The target was a bacterial superoxide dismutase.

Target sequence: MTYILPALDYAYDALEPHFDKLTMEIHHSKHHQAYVNNANAALEATPELLALDPEELIANLDKVPEAKRTAVRNNAGGHVNHSFFWKGLKTGTVLGGKLKQAIEKDFGSVEAFQAEFEQAAATRFGSGWAWLVIENGKLAVVSTPNQDTPLMGKGVAGVSGTPIIGLDVWEHAYYLNYQNRRPDYIKAFWNVVNWDEAERRFEALS

Starting minibinder sequence: VEDIEDPEEVLSLFVSFGVFLEIWKEEIEYMDEETRRNLERKKRVLRENPELQEELIRELMENGYSEEAAREILKEILR

Computed backbone of the complex, before any changes:
């Protein structure tokens, strides 16, 4: 099997009290592991596709046999999204630098950006993700259902761009600690965004 | 005003439960009393709403389950 569960750079309790230890442990060790296992199983008969980087694979879903395409979309998508998500989390970082300037330019203020992001996360029907993306030098807020990602492109995910920040709004991300209070979970996210990683991602693409 | 569960929130929760049913069965063991009460309210809404049950089945099928498997998952959720 080619895909493996990536290790976290931090302990499961590192994001307390905002993202609780129990949720982080189950989310990473059970949910993300399930996406990895299911993606490997779906691609078992096509080792040449499994050898692709998972981001490259999901950008090319039309190359997956039709019978396996949905399983790969959901499970390789889930693997990509969660690998991205963990790296984007850390307490104690501060938004600054070029990313802050770009946010102020493209949204008018940091507060306006946060309001738009929170609205996208709160109003995403069902399970999915909210994103800050960059495309052609411009930042935008988008959301996707299920395990779709802007990396899949507009024809598959309905949106495009390269993610800078992502927030998982599947209930497995917050229900044990927040129940139906998704808005409280979203507010808490701002305390655990890894702004250093977001800056690195932004600078790599600008 | 009585507690009225939003059907979209009920559906969203049970899509998440159903896609990873065995993981959610384990998670139930960790739920505190507030969370269990929330879950039971949502289960009651789902149990009492056949249209919502059919919508859950359709959502599970979009996540890769056969209709037969989706109906078994619904039965397990309502148990």
């Amino acid at each position: 099997m080619t895909y493996i569960l990536p290790a976290l750079d931090y302990a499961y309790d590192a994001l307390e009290p905002h993202f609780d230890k129990l949720t982080m442990e189950i989310h990473h060790s059970k949910h993300h592991q399930a996406y990895v296992n299911n993606a490997n199983a779906a691609l078992e008969a096509t080792p040449e596709l499994l050898a692709l980087d998972p981001e490259e694979l999901i950008a090319n879903l039309d190359k997956v046999p039709e019978a396996k395409r949905t399983a790969v979309r959901n499970n390789a998508g889930g693997h990509v999204n969660h690998s991205f998500f963990w790296k984007g989390l850390k307490t104690g970082t501060v938004l600054g630098g070029k990313l802050k300037q770009a946010i102020e330019k493209d949204f008018g203020s940091v507060e306006a950006f946060q309001a738009e992001f929170e609205q996208a996360a709160a109003t995403r029907f069902g399970s999915g993700w909210a994103w800050l993306v960059i495309e052609n030098g411009k930042l935008a807020v988008v959301s996707t259902p299920n395990q779709d990602t802007p990396l899949m492109g507009k024809g598959v995910a309905g949106v495009s761009g390269t993610p800078i920040i992502g927030l998982d709004v599947w209930e497995h991300a917050y229900y044990l600690n927040y129940q139906n209070r998704r808005p409280d979970y979203i507010k808490a996210f701002w305390n655990v965004v890894n702004w250093d990683e977001a800056e690195r991602r932004f600078e790599a693409l600008s | 005003v009585e507690d009225i569960e939003d059907p979209e929130e009920v559906l969203s929760l049970f899509v998440s439960f159903g896609v990873f049913l065995e993981i959610w069965k384990e998670e139930i063991e960790y739920m505190d009393e507030e969370t269990r009460r929330n879950l039971e309210r949502k289960k009651r809404v789902l149990r009492e709403n056949p249209e919502l049950q059919e919508e859950l089945i359709r959502e599970l099928m979009e996540n890769g389950y056969s209709e037969e498997a989706a109906r078994e998952i619904l039965k397990e959720i309502l148990r």

All structures and binding outcomes here were predicted, not measured.

The first mutant changed binder glutamate 2 to asparagine, glutamate 8 to arginine and glutamate 27 to methionine. Modelled in complex with the target, it was seemingly a stronger binder and became the working design. In helix 2, Glu27 had touched target Ile26 and hydrogen-bonded to target His31. Met27 instead lay against target Ile26, His172 and Leu176, a largely nonpolar patch that plausibly suited an uncharged side chain. Position 8 still touched target Phe125 and position 2 still lacked a stable partner, but no mutation's contribution was isolated.

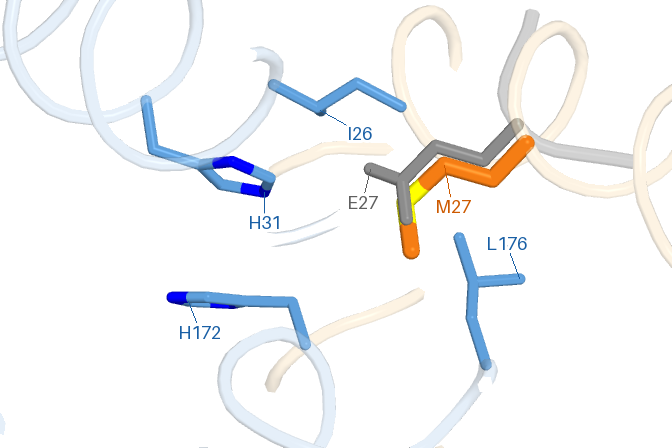
Glutamate 27 to methionine beside target Ile26, His31, His172 and Leu176, with the old side chain gray, the new one orange and target residues blue. The close-ups each come from a single predicted structure, whose polar contacts are dashed; some don't hold up in repeat predictions, and the text doesn't count them.

The next mutant combined leucine 11 to glycine, phenylalanine 20 to tyrosine and asparagine 63 to arginine. Judged against the working design, its predicted hold on the target was looser. Loop residue Tyr20 kept the phenylalanine's contacts and added a hydrogen bond to target Tyr35, while Arg63 in helix 4 lost a backbone hydrogen bond to target Asn74. Position 11 had no lasting target contact, but glycine may have destabilized helix 1.

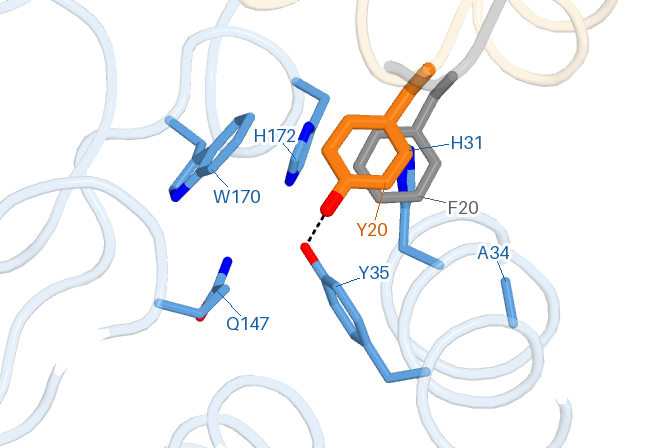
Phenylalanine 20 to tyrosine among target His31, Tyr35, Trp170 and His172.

Carrying leucine 13 to phenylalanine, phenylalanine 20 to glutamine and glutamate 62 to aspartate, the binder was predicted to be weaker than the working design. Gln20 hydrogen-bonded to target Tyr35 and His172 but retained packing only with target Trp170, so polar bonds may not have made up for the missing ring. Asp62 also lost a backbone hydrogen bond to target Asn74, whereas Phe13 kept the leucine's partners.

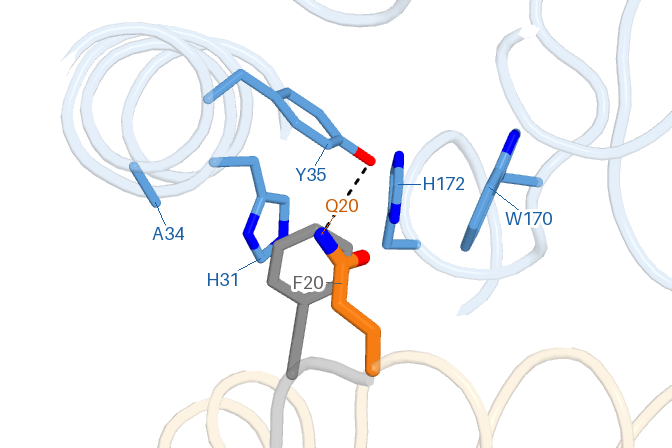
Phenylalanine 20 to glutamine near target His31, Tyr35, Trp170 and His172.

A mutant with serine 12 to histidine, glutamate 26 to tryptophan, methionine 31 to alanine and lysine 42 to tyrosine appeared a far weaker binder when modelled. His12 lost the serine's contact with target Glu171 and hydrogen bond to target Arg182. Trp26 gave up a salt bridge to target Lys30, Ala31 lost close packing against target Tyr175 and Leu176, and Tyr42 only grazed the surface. Any of these changes could have contributed.

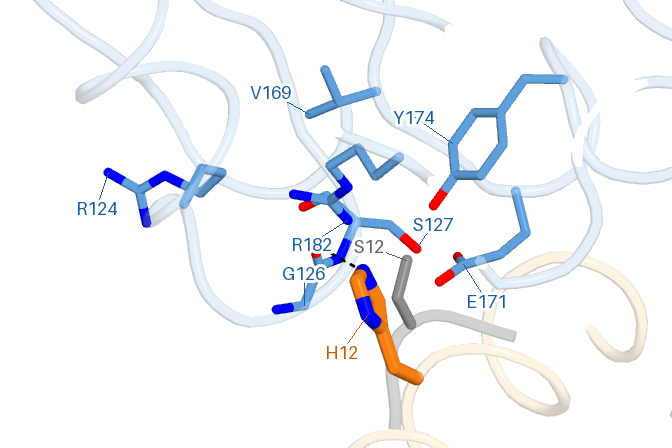
Serine 12 to histidine beside target Gly126, Glu171 and Arg182.

With tyrosine 30 to lysine, the computed hold was neither firmer nor looser, and the mutation was not kept. Both side chains at this helix 2 position rested on target Leu22, suggesting that lysine's hydrocarbon stem could substitute for the ring.

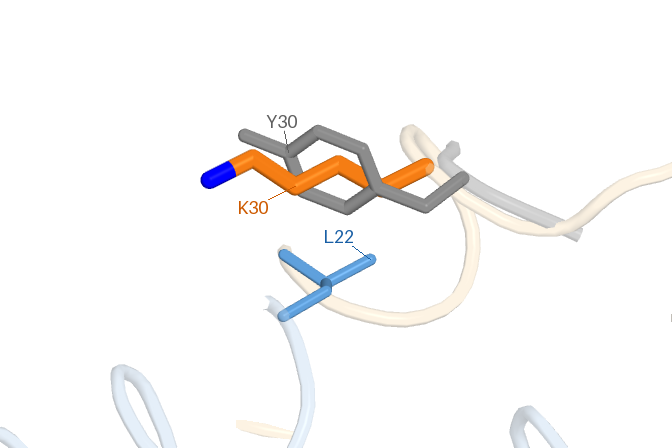
Tyrosine 30 to lysine next to target Leu22.

Carrying serine 16 to aspartate, the binder was expected to be stronger, and it became the working design. Ser16, in helix 1, had touched target Trp170 and hydrogen-bonded to target His172. Asp16 kept those interactions, packed against target Glu171 and His172, and hydrogen-bonded to their backbone. A carboxylate is a good acceptor for backbone amides, which apparently outweighed the like charge of nearby target Glu171.

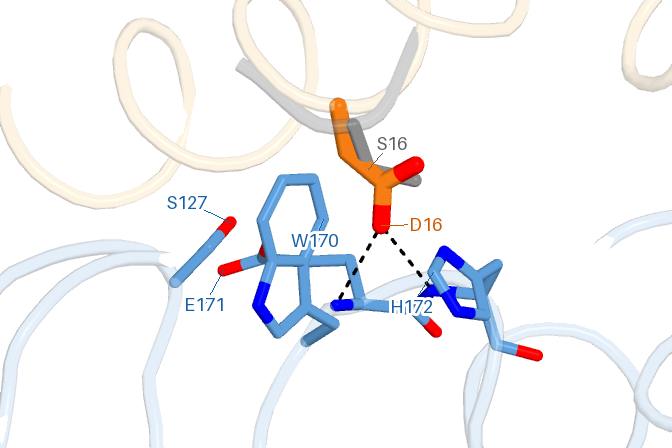
Serine 16 to aspartate beside target Trp170, Glu171 and His172.

The following mutant changed arginine 8 to glutamate, leucine 13 to tyrosine, aspartate 16 to glutamate and lysine 42 to arginine. In the model it was seemingly a much weaker binder. It could not be placed reliably on the target, so its contacts offered no explanation. The longer Glu16 may have disrupted the aspartate's hydrogen bonds, but the other mutations could not be excluded.

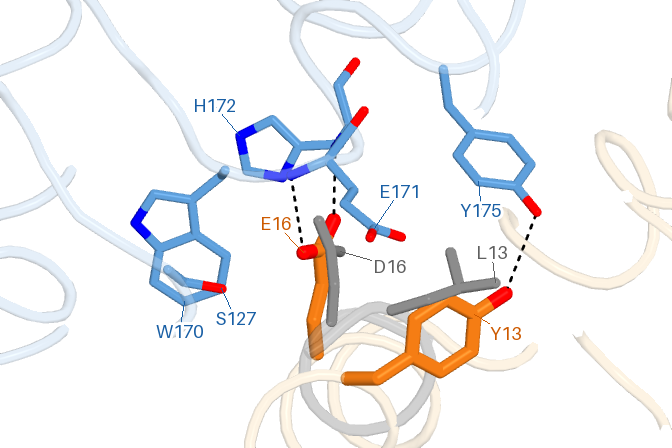
Aspartate 16 to glutamate and leucine 13 to tyrosine, with target Trp170, Glu171, His172 and Tyr175.

Aspartate 16 to tyrosine, made alone, left the predicted hold far looser than that of the working design. Tyr16 stayed against the same target residues and added a hydrogen bond to target His31, but lost the bonds to the backbone of target Glu171 and His172. Binder Phe20 and Trp24 also lost contact with target His172, suggesting that the bulky ring crowded its neighbours.

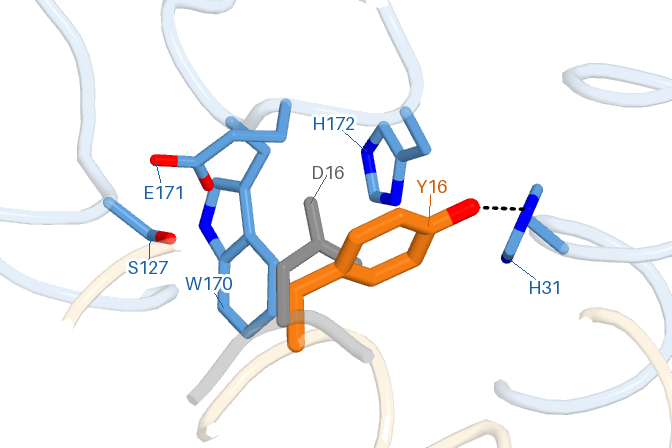
Aspartate 16 to tyrosine among target His31, Trp170, Glu171 and His172.

With leucine 13 to phenylalanine, aspartate 16 to tyrosine, phenylalanine 20 to methionine and glycine 64 to serine, the binder was predicted to be far weaker. No dependable binding arrangement emerged. Given its effect alone, Tyr16 could have been enough to account for this.

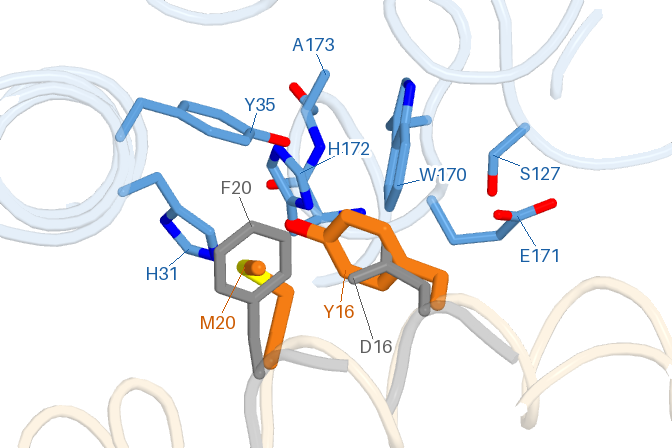
Aspartate 16 to tyrosine and phenylalanine 20 to methionine, overlaid on the working design's pose near target His31, Tyr35, Trp170 and His172.

The leucine 39 to phenylalanine mutant, modelled with the target, seemed no different as a binder and was not retained. Phe39, in helix 3, kept the backbone hydrogen bond to target Tyr175 and added packing against that residue. Binder Met31 lost contact with target Leu176, which may have offset the gain.

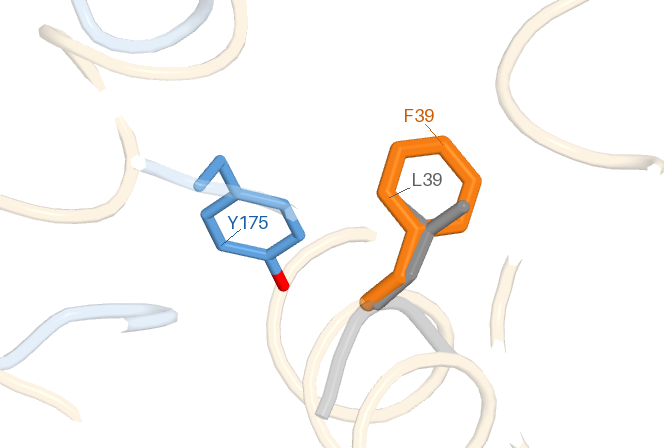
Leucine 39 to phenylalanine beside target Tyr175.

Phenylalanine 20 to histidine left the computed hold about as firm as before, and the working design stayed unchanged. His20 preserved packing with target His31, Tyr35 and Trp170, trading contact with target His172 for a hydrogen bond to target Tyr35. A smaller, polar ring thus seemed adequate in this aromatic pocket.

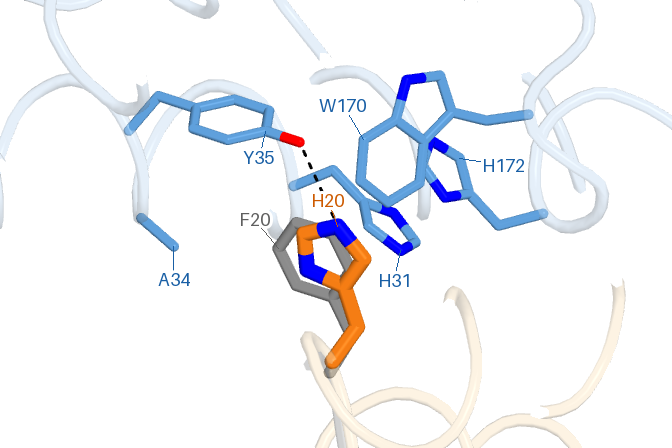
Phenylalanine 20 to histidine among target His31, Tyr35, Trp170 and His172.

Carrying isoleucine 23 to alanine, the binder was probably weaker than the working design, according to the prediction. Ile23, in helix 2, had nestled against target Lys30 and His31, which alanine scarcely reached, and binder Val19 lost contact with target Trp170. The site apparently needed more nonpolar bulk than a methyl group.

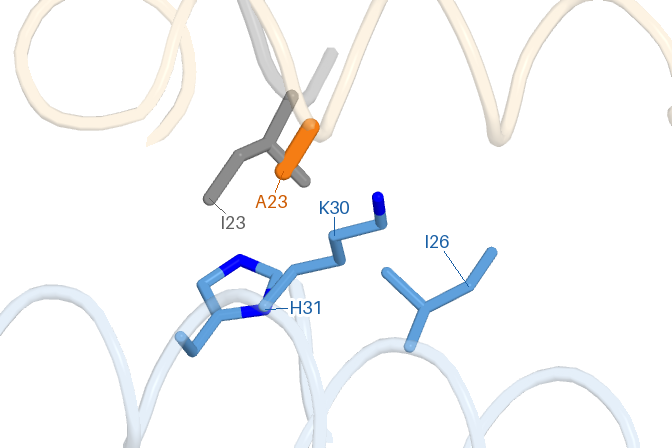
Isoleucine 23 to alanine near target Ile26, Lys30 and His31.

The asparagine 63 to aspartate mutant seemed to bind no differently in the modelled complex and was set aside. Asn63 had only brushed target Asn74, Asn146 and Trp170 in the working design. Asp63 formed a backbone hydrogen bond to target Asn74, but neither this nor the added charge brought an evident benefit.

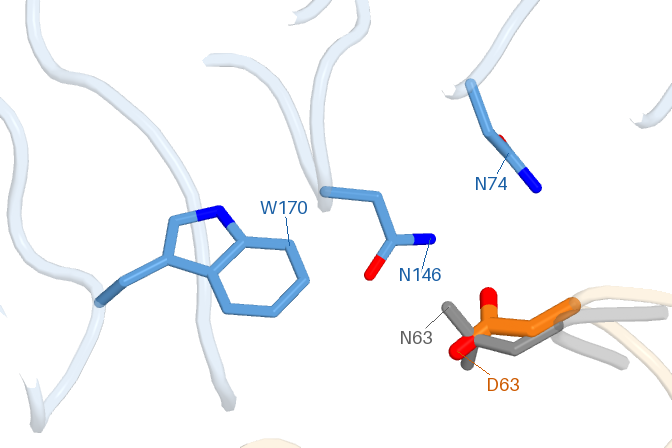
Asparagine 63 to aspartate near target Asn74, Asn146 and Trp170.

Another mutant combined isoleucine 4 to proline, arginine 8 to glutamate, glutamate 9 to valine and phenylalanine 20 to histidine. Its predicted hold was neither firmer nor looser than the working design's, and it was not adopted. Pro4 and Val9 only skimmed target Asn180, to which binder Asn2 gained a backbone hydrogen bond, and His20 again bonded to target Tyr35. Glu8 lay against target Phe125 as arginine had, suggesting that this contact depended little on charge.

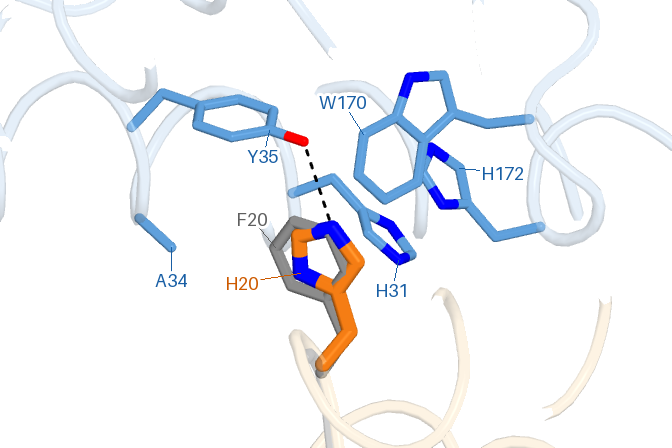
Phenylalanine 20 to histidine in this combination, with target His31, Tyr35, Trp170 and His172.

Carrying isoleucine 4 to proline, phenylalanine 20 to histidine, leucine 39 to phenylalanine and asparagine 63 to glutamine, the binder was predicted to be stronger and became the working design. His20 bonded to target Tyr35, Phe39 lay against target Tyr175, and Pro4 remained marginal. Gln63 replaced glancing contacts with a backbone hydrogen bond to target Asn74 and a hydrogen bond to target Asn146, perhaps through its longer reach. The other mutations had each appeared in neutral mutants, so the gain could have reflected either Gln63 or the combination.

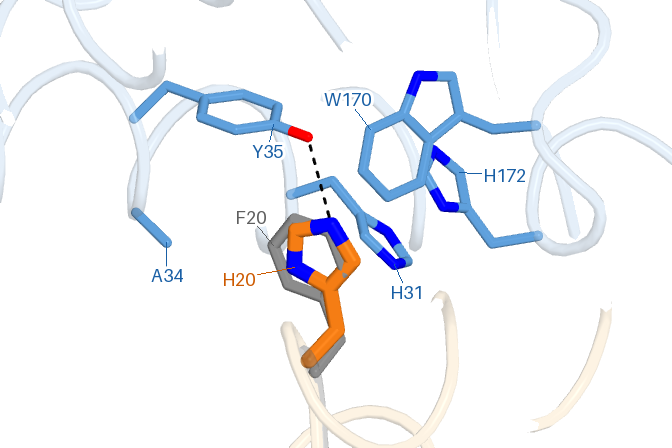
Phenylalanine 20 to histidine in this mutant, beside target His31, Tyr35, Trp170 and His172.

A mutant with tyrosine 30 to lysine, glutamate 33 to proline and asparagine 38 to histidine was seemingly no different as a binder when modelled, and was not kept. Binder Lys30 still met target Leu22, and position 33 made no stable contact. In helix 3, His38 kept a hydrogen bond to target Tyr175 but lost the one to target Asn180. Added packing and a new bond from binder Lys42 to that asparagine may have compensated.

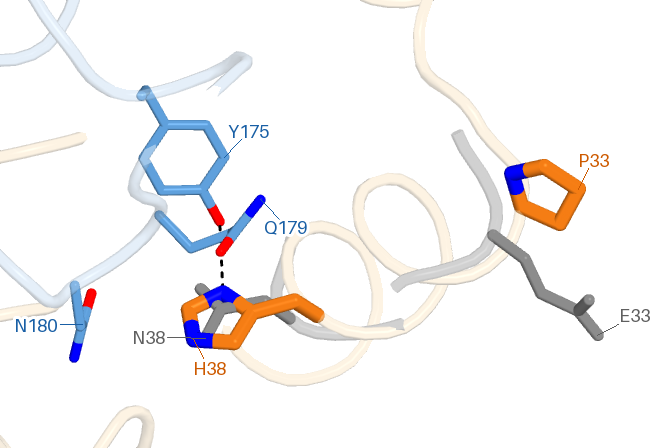
Asparagine 38 to histidine and glutamate 33 to proline, with target Tyr175, Gln179 and Asn180.

Judged against the working design, valine 1 to glutamine neither tightened nor loosened the predicted hold, and it was not retained. Both residues made only glancing contact with target Asn180 and Arg181, with glutamine also brushing target Pro183, consistent with a chain end that contributed little.

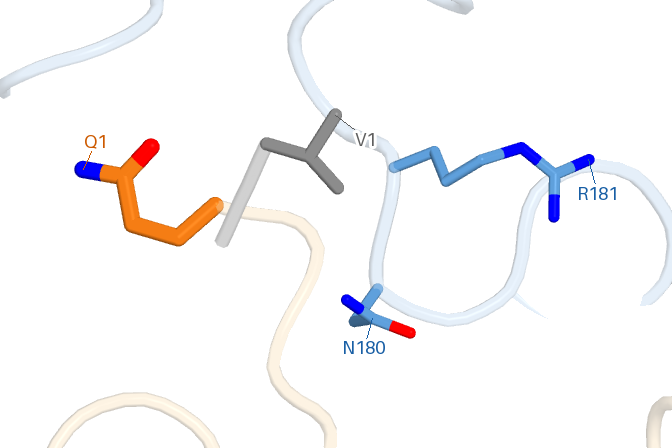
Valine 1 to glutamine near target Asn180 and Arg181.

The best design overall carried Asn2, Pro4, Arg8, Asp16, His20, Met27, Phe39 and Gln63. It was predicted to bind far more strongly than the starting design, with a confidently modelled interface.

Final sequence: VNDPEDPREVLSLFVDFGVHLEIWKEMIEYMDEETRRNFERKKRVLRENPELQEELIRELMEQGYSEEAAREILKEILR

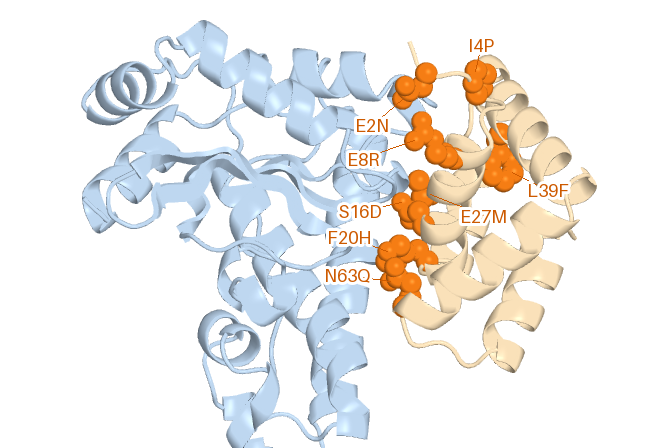
The final complex, with the target pale blue, the binder pale orange and side chains that differ from the start as orange spheres.

The predictions most clearly favored a short hydrogen-bond acceptor, aspartate, at binder position 16, facing the backbone of target Glu171 and His172. Around it they favored phenylalanine or histidine at position 20, against target His31, Tyr35 and Trp170, and a bulky nonpolar residue at position 23, against target Lys30 and His31. Methionine at position 27, on target Ile26 and Leu176, and glutamine at position 63, reaching target Asn146, were supported only in combination with other mutations.

The favored interface also surrounded target Tyr175 with binder Leu13, Trp24, Met31, Thr35, Asn38 and Phe39, and kept salt bridges from binder Glu26 to target Lys30 and from binder Glu34 to target Arg181. Binder positions 1, 30 and 39 tolerated the substitutions tried. The predictions argued most directly against tyrosine at position 16 and trimming position 23 to alanine. With less certainty, since these never came alone, they also disfavored glutamate at position 16, removing the ring at position 20, and giving up the charge at position 26 or the bulk at position 31.